# Tuning an antibody Fv against a Marinobacterium monooxygenase family protein

The target is an antibiotic biosynthesis monooxygenase family protein from Marinobacterium, possibly just one domain of it. The site is mostly loop, with a little helix and strand, and mixes charged side chains with methionines and a proline.

Target: MYARHLTFRSTPDNRPEIEAFAGEVYAFFQTLDGFVSVVFGVSEDETEYGSFSLWDTREAAENAGRRAGEEIATRHKRVMMTKAEVKYFEAFSPAQLNRRD

Starting Fv: VH: QVQLQESGPGLVKPSETLSLTCSISGVSIDNFELSWIRQSPGKGLEWIGYINFNGYTEYNPSLKSRLTISVDTSKNQFSLKITSVTAADTAVYYCASLGFINRKLRNYWGQGTPVTVSS VL: EIVLTQSPATLSVSPGGRASLSCRASQSISTALSWYQQKPGQAPRLVIYGGSKLITDISPRFSGSRSGTDFNLTISRMQSGDFAVYFCQQSFSDHRTFGQGTKLEIK

The predicted pose of the binder on its target:
């Protein structure tokens, strides 16, 4: 599994639209093969926004990012005050998380 | 040191086009929101419009049909055009930027340039 | 269009005193309200964004607050450089608007 971490900057003024944008991204991710989960977040001063999503494969994560950028983010250019920064991580779980009794 | 400076004719004839340029020094205009604002005794501060680094624009609805804001990244400049001007367009015109330097929100304004619309 | 109504039009305060300036929005704008300071002969300067967030290098004597559609700018321990005209500005809608201003003058 692979994680995709995306961040960009904005202001508190834009938070309501960014939350709506996140909702659109979540709904879209749910339609894609290989989607596992996503968490959306904001910094305490509300100037950094982002997501951490989990996918079955790196290719699924990359495809999701490309399509969300083309199909959703283009309708929310107003709120993105910097280019998005994207990083990919190979996901791993400590043995304690994977245990079932 | 970041500086913004407006330039353009201070006198424009009625029905002609007001054209201003804002030059930015000390930073690249990439990753900034770039705005035009004007101020007059009768109307106070009036937001004209802005353009983001990614090409998104917002214009004051009362000016939209006469208004163009554009960016020339190679010259580190952005511009304002207002067509078919009248005396109501007489004001001090400011350019401004809003964006992040070292993850801190920064706002910079030019000194303002007076523009008079008169015969 | 979102209208911002500032009150009072003029506020007189003694040096060292406390000022409170009001800005009321004609509809809900969440926290999308900024405060600008303009001294004579100068461009406006951003002081508060997001309703209550201080811009870098602005004194913590400035504070912003919100109750519904009512926003306040408070300045404690007034100094000579604080006497200016103050404008509120909303950025909630696609079309940004300014209030008409409050002149803060020495009593």
């Amino acid at each position: 599994m692979y994680a995709r971490h995306l961040t960009f900057r904005s202001t508190p003024d834009n938070r309501p639209e960014i939350e709506a944008f996140a909702g659109e991204v979540y709904a879209f991710f749910q339609t894609l093969d290989g989607f596992v989960s996503v968490v959306f977040g904001v910094s305490e001063d509300e100037t950094e926004y982002g997501s951490f999503s989990l996918w079955d494969t790196r290719e699924a994560a990359e495809n999701a990012g490309r399509r969300a950028g083309e199909e959703i983010a283009t309708r929310h250019k107003r709120v993105m005050m910097t280019k998005a920064e994207v990083k990919y991580f190979e996901a791993f779980s400590p043995a304690q998380l994977n245990r079932r009794d | 040191q970041v500086q913004l400076q407006e330039s353009g004719p201070g006198l424009v004839k009625p029905s002609e086009t007001l054209s201003l340029t804002c030059s930015i020094s000390g930073v690249s205009i990439d990753n900034f929101e770039l705005s035009w604002i004007r101020q007059s005794p009768g109307k106070g501060l009036e937001w004209i419009g802005y353009i983001n680094f990614n090409g998104y624009t917002e214009y004051n609805p009362s000016l939209k049909s006469r208004l163009t804001i554009s960016v020339d990244t190679s010259k580190n400049q952005f511009s304002l055009k207002i067509t078919s001007v009248t005396a109501a367009d007489t004001a001090v015109y400011y350019c401004a930027s809003l964006g992040f330097i070292n993850r801190k929100l920064r706002n910079y304004w030019g000194q303002g340039t007076p523009v008079t619309v008169s015969s | 269009e979102i209208v911002l109504t500032q009150s009072p039009a003029t506020l007189s305060v003694s040096p060292g005193g406390r000022a409170s300036l009001s800005c009321r929005a004609s509809q809900s704008i969440s926290t999308a309200l900024s405060w600008y300071q303009q001294k004579p002969g100068q461009a406006p300067r951003l002081v508060i964004y997001g309703g209550s967030k201080l811009i870098t290098d602005i004194s913590p004597r400035f504070s912003g607050s919100r109750s519904g559609t009512d926003f306040n700018l408070t300045i404690s321990r007034m100094q000579s450089g604080d006497f200016a005209v103050y404008f509120c500005q909303q950025s909630f809608s696609d079309h940004r608007t300014f209030g008409q201003g409050t002149k803060l003058e020495i009593k």

Numbering runs sequentially along each chain rather than following an antibody scheme. All structures here are predicted, and every binding outcome is computed from them, not measured.

## 1. Light-chain 31, 49 and 50

The mutations are threonine 31 to serine, tyrosine 49 to arginine and glycine 50 to aspartate. Tyr49 rests on target Pro12 and Thr47, while the others graze target Pro12 and Asp13. Predicted binding is far inferior to that of the working design, for now the starting Fv. No reliable pose emerges. Aspartate may be repelled by target Asp13, but no mutation is isolated.

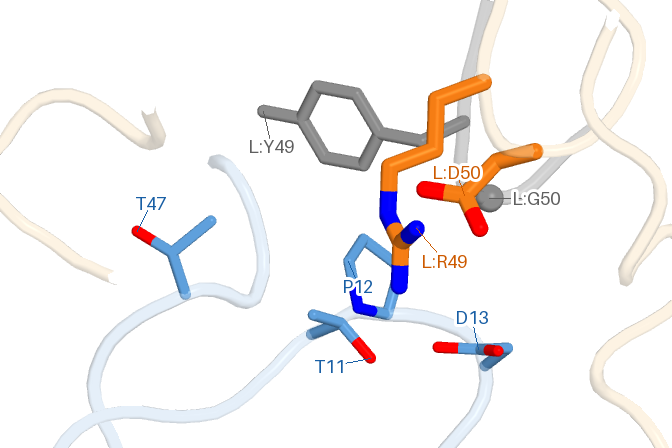
Light-chain tyrosine 49 to arginine and glycine 50 to aspartate near target Thr11, Pro12, Asp13 and Thr47, with old side chains gray, new ones orange and the target blue. These views use one predicted model apiece and draw its polar contacts as dashes; the text follows the consensus of the predictions, so the two can differ.

## 2. Heavy-chain 31, 54 and 100

This variant takes asparagine 31 to serine, asparagine 54 to glutamine and phenylalanine 100 to serine. On the target, Asn31 brushes Met81 through Lys83, Asn54 hydrogen-bonds to the Lys77 and Met80 backbone, and Phe100 lies against Arg9, Ser10, Thr47 and Met81. Predicted affinity drops sharply, and placement is uncertain. Losing the ring's broad packing is a plausible cause.

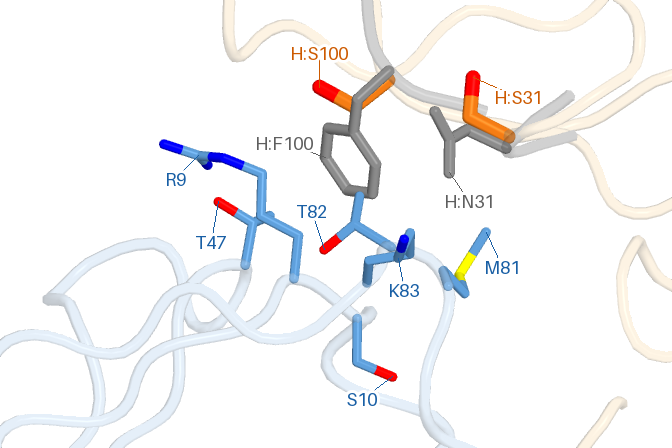
Heavy-chain phenylalanine 100 to serine and asparagine 31 to serine, overlaid on the earlier pose near target Arg9, Thr47 and Met81.

## 3. Light-chain 94

Aspartate 94, salt-bridged to target Arg78, goes to glutamate. The modelled interface becomes neither stronger nor weaker. Glu94 hardly reaches Arg78, suggesting that this bridge contributes little.

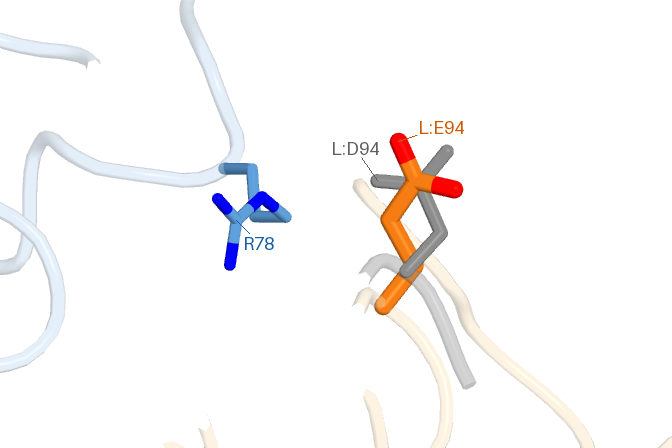
Light-chain aspartate 94 to glutamate beside target Arg78.

## 4. Heavy-chain 100, light-chain 33

Heavy-chain phenylalanine 100, on the target's Arg9/Met81 patch, goes to tyrosine, and light-chain leucine 33, skimming target Asp13, to phenylalanine. Predicted binding weakens greatly, without a dependable pose. Position 33 usually faces the domain core, so a ring there may distort the loop.

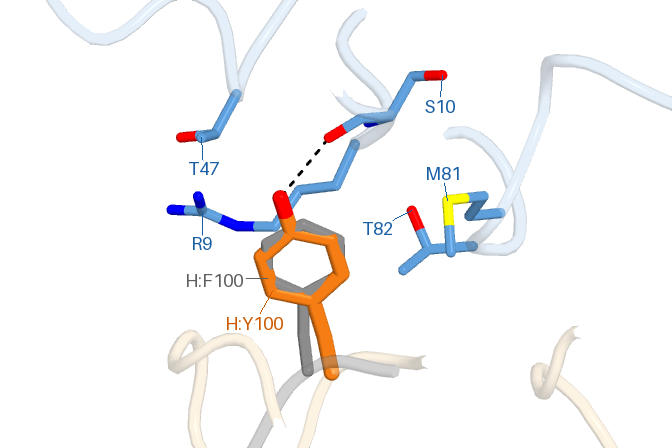
Heavy-chain phenylalanine 100 to tyrosine near target Arg9, Thr47 and Met81.

## 5. Heavy-chain 100, light-chain 32 and 53

Heavy-chain phenylalanine 100 goes to asparagine, light-chain alanine 32 to valine and light-chain lysine 53 to isoleucine. Ala32 sits against target Asp13, while Lys53 touches target Pro12 and Asp45 and pairs with Glu46. Together these severely impair predicted binding, leaving the docking unresolved. Lost ring packing, crowding and lost charge could each contribute.

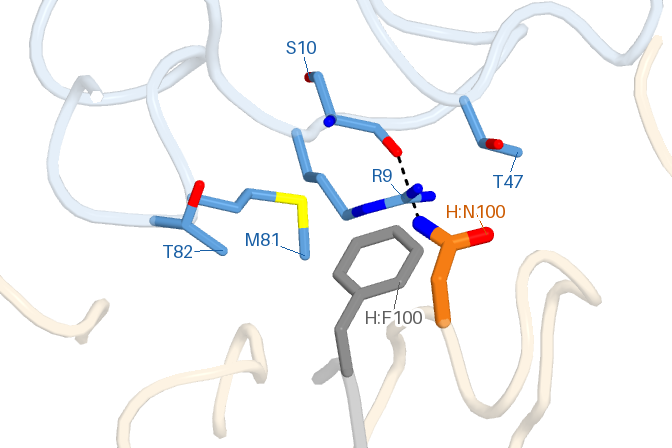
Heavy-chain phenylalanine 100 to asparagine near target Arg9, Thr47 and Met81.

## 6. Heavy-chain 50 and 100, light-chain 93

Heavy-chain tyrosine 50 goes to aspartate, heavy-chain phenylalanine 100 to tyrosine and light-chain serine 93 to threonine. Tyr50 and Ser93 only graze target Arg78. With these in place, expected binding is much weaker than for the working design. There is no trustworthy pose to explain why, and Tyr100 again shares the result with other mutations.

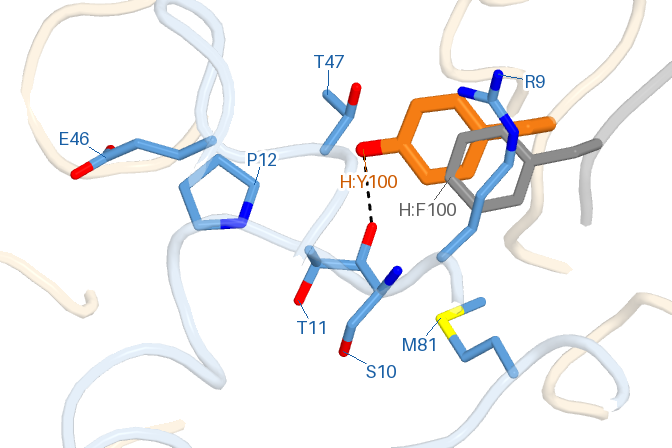
Heavy-chain phenylalanine 100 to tyrosine near target Arg9, Ser10, Thr47 and Met81.

## 7. Heavy-chain 53 and 99

Phenylalanine 53, which covers target Met81, Thr82 and Lys83, goes to tyrosine, and glycine 99, just touching target Met81, to proline. The computed result is far inferior, with no settled placement. Proline may deny CDR-H3 a conformation that glycine allows, though the hydroxyl could also matter.

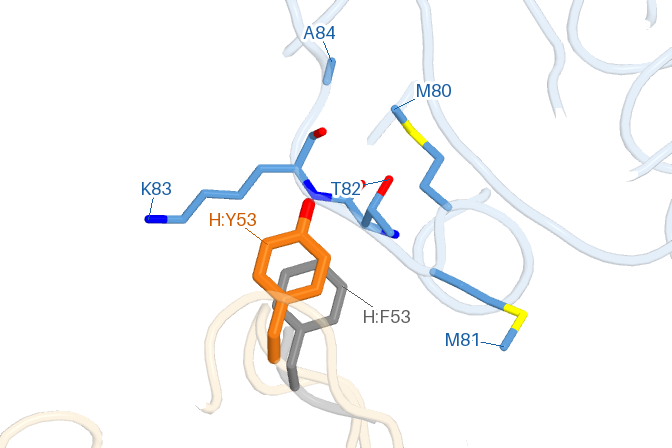
Heavy-chain phenylalanine 53 to tyrosine beside target Met80 through Ala84.

## 8. Heavy-chain 53 and 54

Phenylalanine 53 goes to leucine and asparagine 54 to glutamine. The old pair lines the target from Lys77 to Lys83. Predicted affinity rises greatly, and this becomes the working design.

Leu53 keeps target Met81 and Thr82 but releases Lys83. Gln54 packs against target Lys77 and Met80 and hydrogen-bonds to Lys77 and the Met80 and Thr82 backbone. The longer amide probably reaches further along the loop, and its presence in variant 2 suggests it cannot offset losses elsewhere. Heavy-chain Asn52 shifts its backbone partner from target Arg78 to Lys77, and light-chain Lys53 loses its salt bridge.

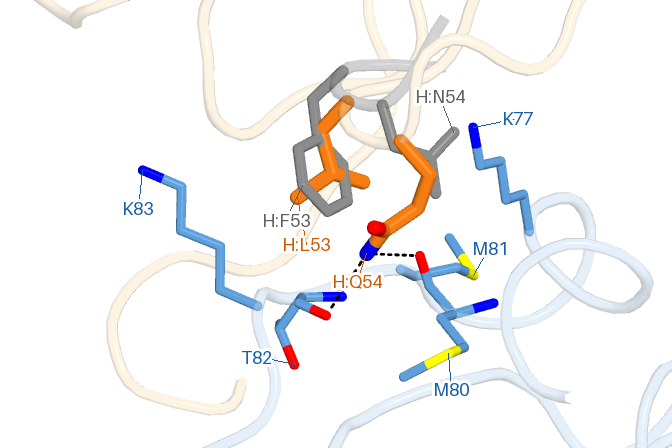
Heavy-chain asparagine 54 to glutamine and phenylalanine 53 to leucine beside target Lys77 and Met80 through Lys83.

## 9. Heavy-chain 100

Phenylalanine 100, now also touching target Thr82, goes to arginine. The predicted interface becomes much weaker, with no credible pose. This single mutation suggests that the patch prefers a neutral ring to a positive charge beside target Arg9.

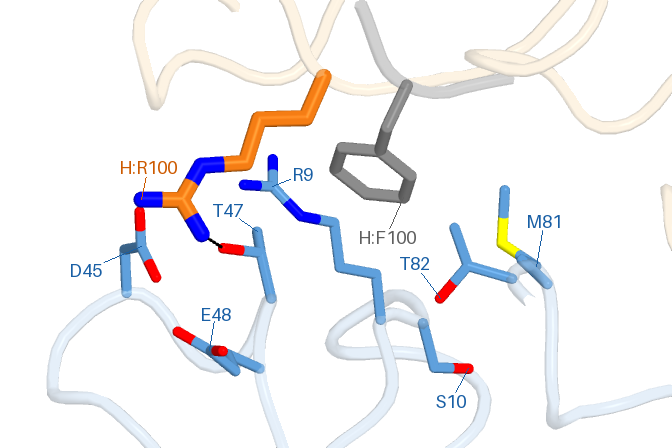
Heavy-chain phenylalanine 100 to arginine near target Arg9, Thr47 and Met81.

## 10. Heavy-chain 56, light-chain 49

Heavy-chain tyrosine 56, against target Lys77 and Arg78, goes to phenylalanine. Light-chain tyrosine 49, now against target Thr11 and Pro12, goes to histidine. Modelled binding weakens substantially. Phe56 retains only Arg78 and His49 only Pro12, while heavy-chain Gln54 loses its Met80 packing and Thr82 bond. New light-chain contacts with target Asp13 and Pro16 apparently cannot compensate.

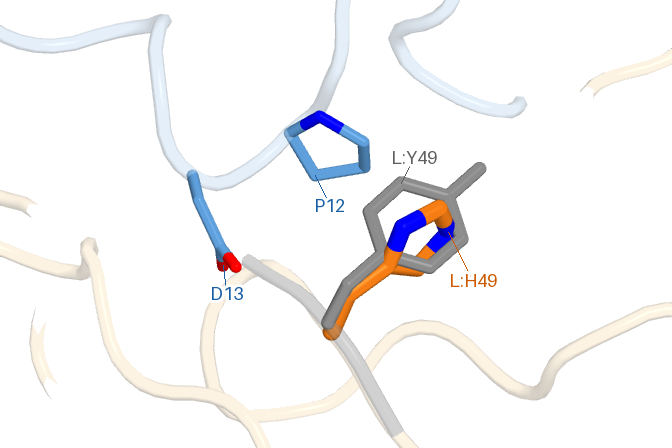
Light-chain tyrosine 49 to histidine near target Pro12 and Asp13, with the old binder overlaid on the new pose.

## 11. Light-chain 31

Threonine 31, which skims target Pro12 and Asp13, goes to valine. This improves predicted binding and is carried forward. Val31 packs against Asp13, so swapping a hydroxyl for a methyl probably gives a snugger fit at nearly the same size.

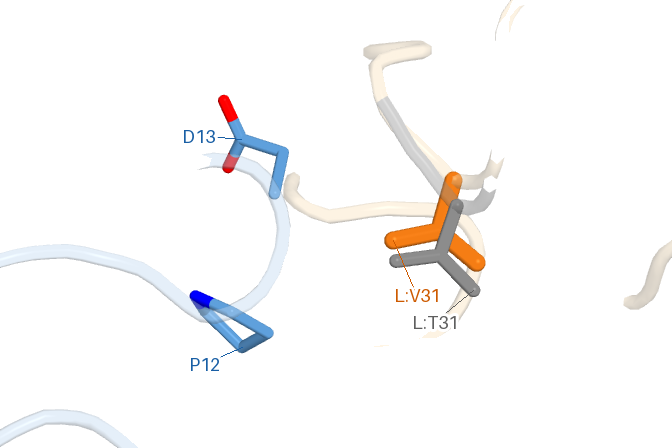
Light-chain threonine 31 to valine beside target Pro12 and Asp13.

## 12. Heavy-chain 100 and 103, light-chain 49

Heavy-chain phenylalanine 100 goes to tyrosine, heavy-chain arginine 103 to threonine and light-chain tyrosine 49 to phenylalanine. Arg103 leans on target Arg9 despite their like charges, and the rings sit as before. Expected binding is about the same, so the working design stands.

Tyr100 gives up target Thr47 but hydrogen-bonds to the Ser10 backbone. Thr103 and Phe49 preserve their packing. Tyrosine at 100 therefore seems tolerable in this setting, although gains and losses could be cancelling.

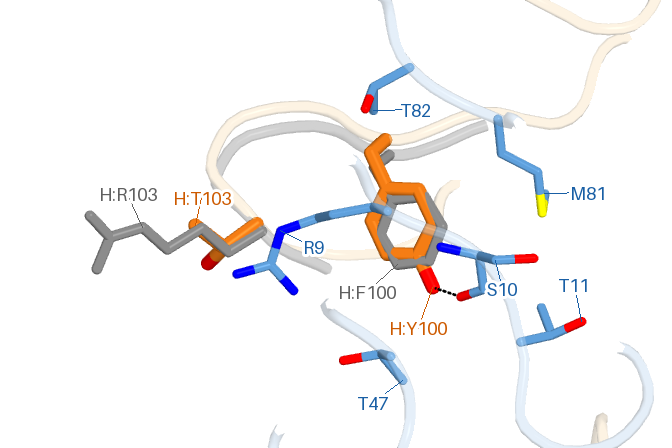
Heavy-chain phenylalanine 100 to tyrosine and arginine 103 to threonine near target Arg9, Ser10 and Met81.

## 13. Heavy-chain 56, light-chain 31

Heavy-chain tyrosine 56, on target Lys77 and Arg78, goes to phenylalanine, and light-chain valine 31, on target Asp13, to leucine. The prediction is far inferior to the working design, and the pose is uncertain. Phe56 recurs from variant 10, hinting that the hydroxyl matters, but leucine may also be too bulky.

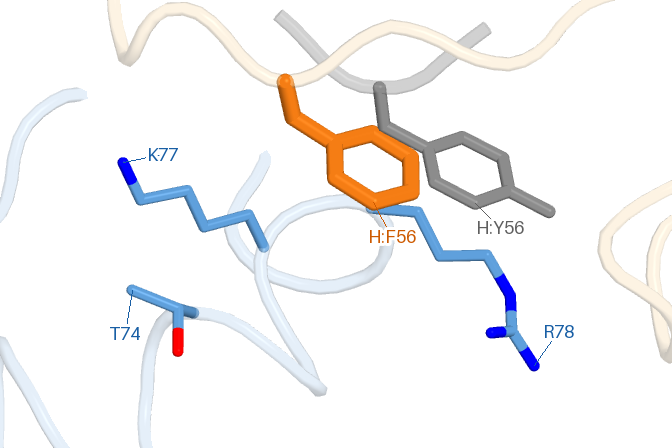
Heavy-chain tyrosine 56 to phenylalanine near target Thr74, Lys77 and Arg78.

## 14. Heavy-chain 54 and 58, light-chain 31

Heavy-chain glutamine 54 goes to asparagine, heavy-chain glutamate 58 to alanine and light-chain valine 31 to asparagine. On the target, Gln54 spans Lys77 to Thr82, Glu58 brushes Arg78 and Val31 meets Asp13. Predicted affinity falls steeply. Asn54 misses Thr82, Ala58 makes no lasting contact and Asn31 only grazes Asp13. These losses presumably outweigh the gains elsewhere, including light-chain Lys53's restored bridge to target Glu46.

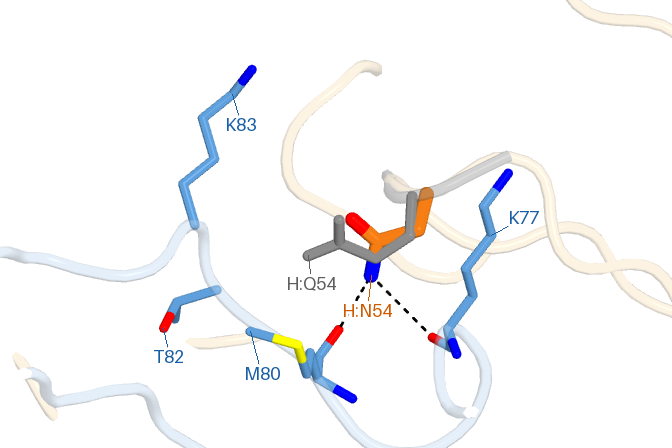
Heavy-chain glutamine 54 to asparagine beside target Lys77, Met80, Thr82 and Lys83.

## 15. Heavy-chain 53

Leucine 53, against target Met81 and Thr82, goes to phenylalanine. The modelled interface becomes weaker. The ring regains target Lys83, but heavy-chain Gln54 loses its Met80 packing and Thr82 bond, and light-chain Val31 slips off Asp13. Leucine thus helps in its own right, probably by letting its neighbor settle.

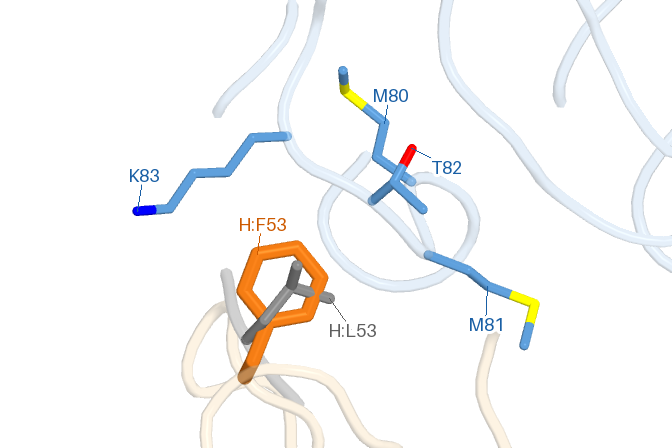
Heavy-chain leucine 53 to phenylalanine beside target Met80 through Lys83.

## 16. Heavy-chain 103

Arginine 103, against target Arg9, goes to lysine. Predicted binding holds steady, and the working design is unchanged. Lys103 keeps the packing and adds a hydrogen bond to Arg9 through its own backbone, but the like charges remain close.

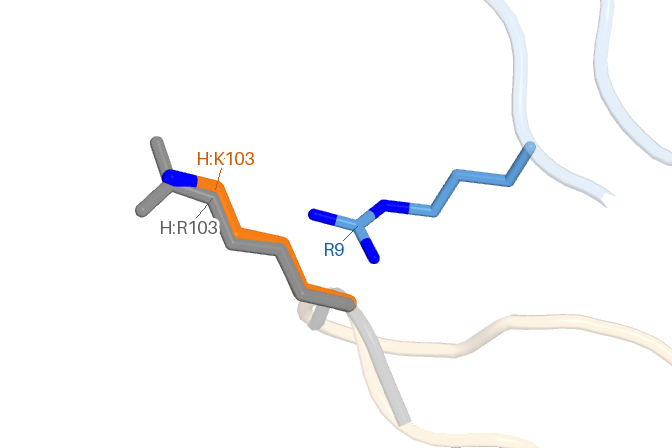
Heavy-chain arginine 103 to lysine beside target Arg9.

## 17. Heavy-chain 103, light-chain 30 and 53

Heavy-chain arginine 103 goes to lysine, light-chain serine 30 to glycine and light-chain lysine 53 to arginine. Arg103 touches target Arg9, Ser30 has no steady partner and Lys53 touches only target Pro12. The combination improves predicted binding and becomes the working design.

Arg53 keeps Pro12, packs against target Asp45, hydrogen-bonds to its backbone and forms a salt bridge with Glu46. Its guanidinium suits this acidic loop and is the likeliest contributor, since Lys103 alone is neutral and Gly30 makes no steady contact, though it is not isolated.

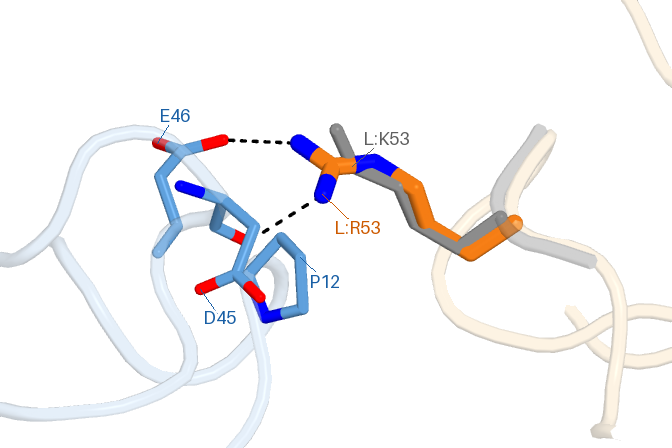
Light-chain lysine 53 to arginine beside target Pro12, Asp45 and Glu46.

## 18. Light-chain 32

Alanine 32, against target Asp13, goes to arginine. Expected binding is much weaker than for the working design. Arg32 hydrogen-bonds to target Asn14 and pairs with Glu17, but approaches the like-charged Arg78. Light-chain Val31 and Tyr49 lose target Pro12, and light-chain Arg53 loses its Asp45 packing, suggesting that the bulk pushes its neighbors away.

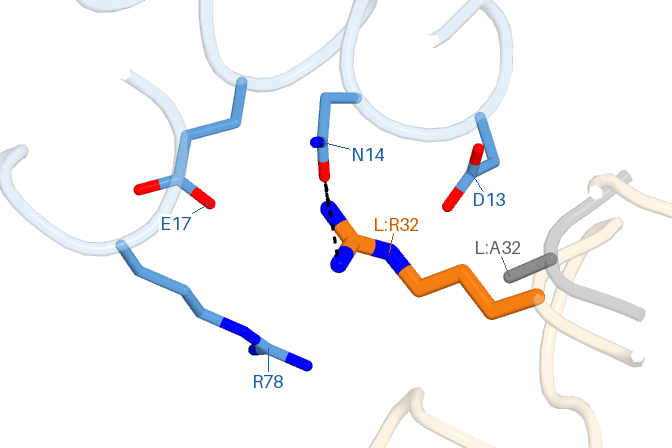
Light-chain alanine 32 to arginine among target Asp13, Asn14, Glu17 and Arg78.

## What this target wants

Variant 17 is the best overall, with a confidently modelled interface and far better predicted binding than the start. It carries heavy-chain Leu53, Gln54 and Lys103, plus light-chain Gly30, Val31 and Arg53.

Final Fv: VH: QVQLQESGPGLVKPSETLSLTCSISGVSIDNFELSWIRQSPGKGLEWIGYINLQGYTEYNPSLKSRLTISVDTSKNQFSLKITSVTAADTAVYYCASLGFINKKLRNYWGQGTPVTVSS VL: EIVLTQSPATLSVSPGGRASLSCRASQSIGVALSWYQQKPGQAPRLVIYGGSRLITDISPRFSGSRSGTDFNLTISRMQSGDFAVYFCQQSFSDHRTFGQGTKLEIK

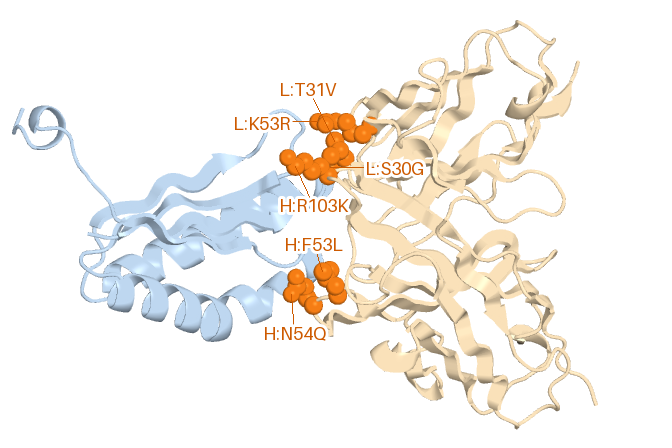
The final complex, with the target pale blue, the binder pale orange and side chains that differ from the start as orange spheres.

On the heavy chain, the predictions favor leucine at 53 beside glutamine at 54, which bonds to the backbone of the target's Met80 loop. They favor an aromatic ring at 100, between target Arg9 and Met81, and keeping tyrosine at 56 against target Lys77 and Arg78. Position 103 appears tolerant.

On the light chain, they favor compact nonpolar residues at 31 and 32 against target Pro12 and Asp13, a six-membered ring at 49 and probably arginine at 53 facing target Asp45 and Glu46.

They argue against arginine at heavy-chain 100 or light-chain 32 and phenylalanine at heavy-chain 53. Small polar residues at heavy-chain 100 also look poor, though they appear only in combinations. An extra salt bridge seems a bad trade whenever it costs the surrounding packing.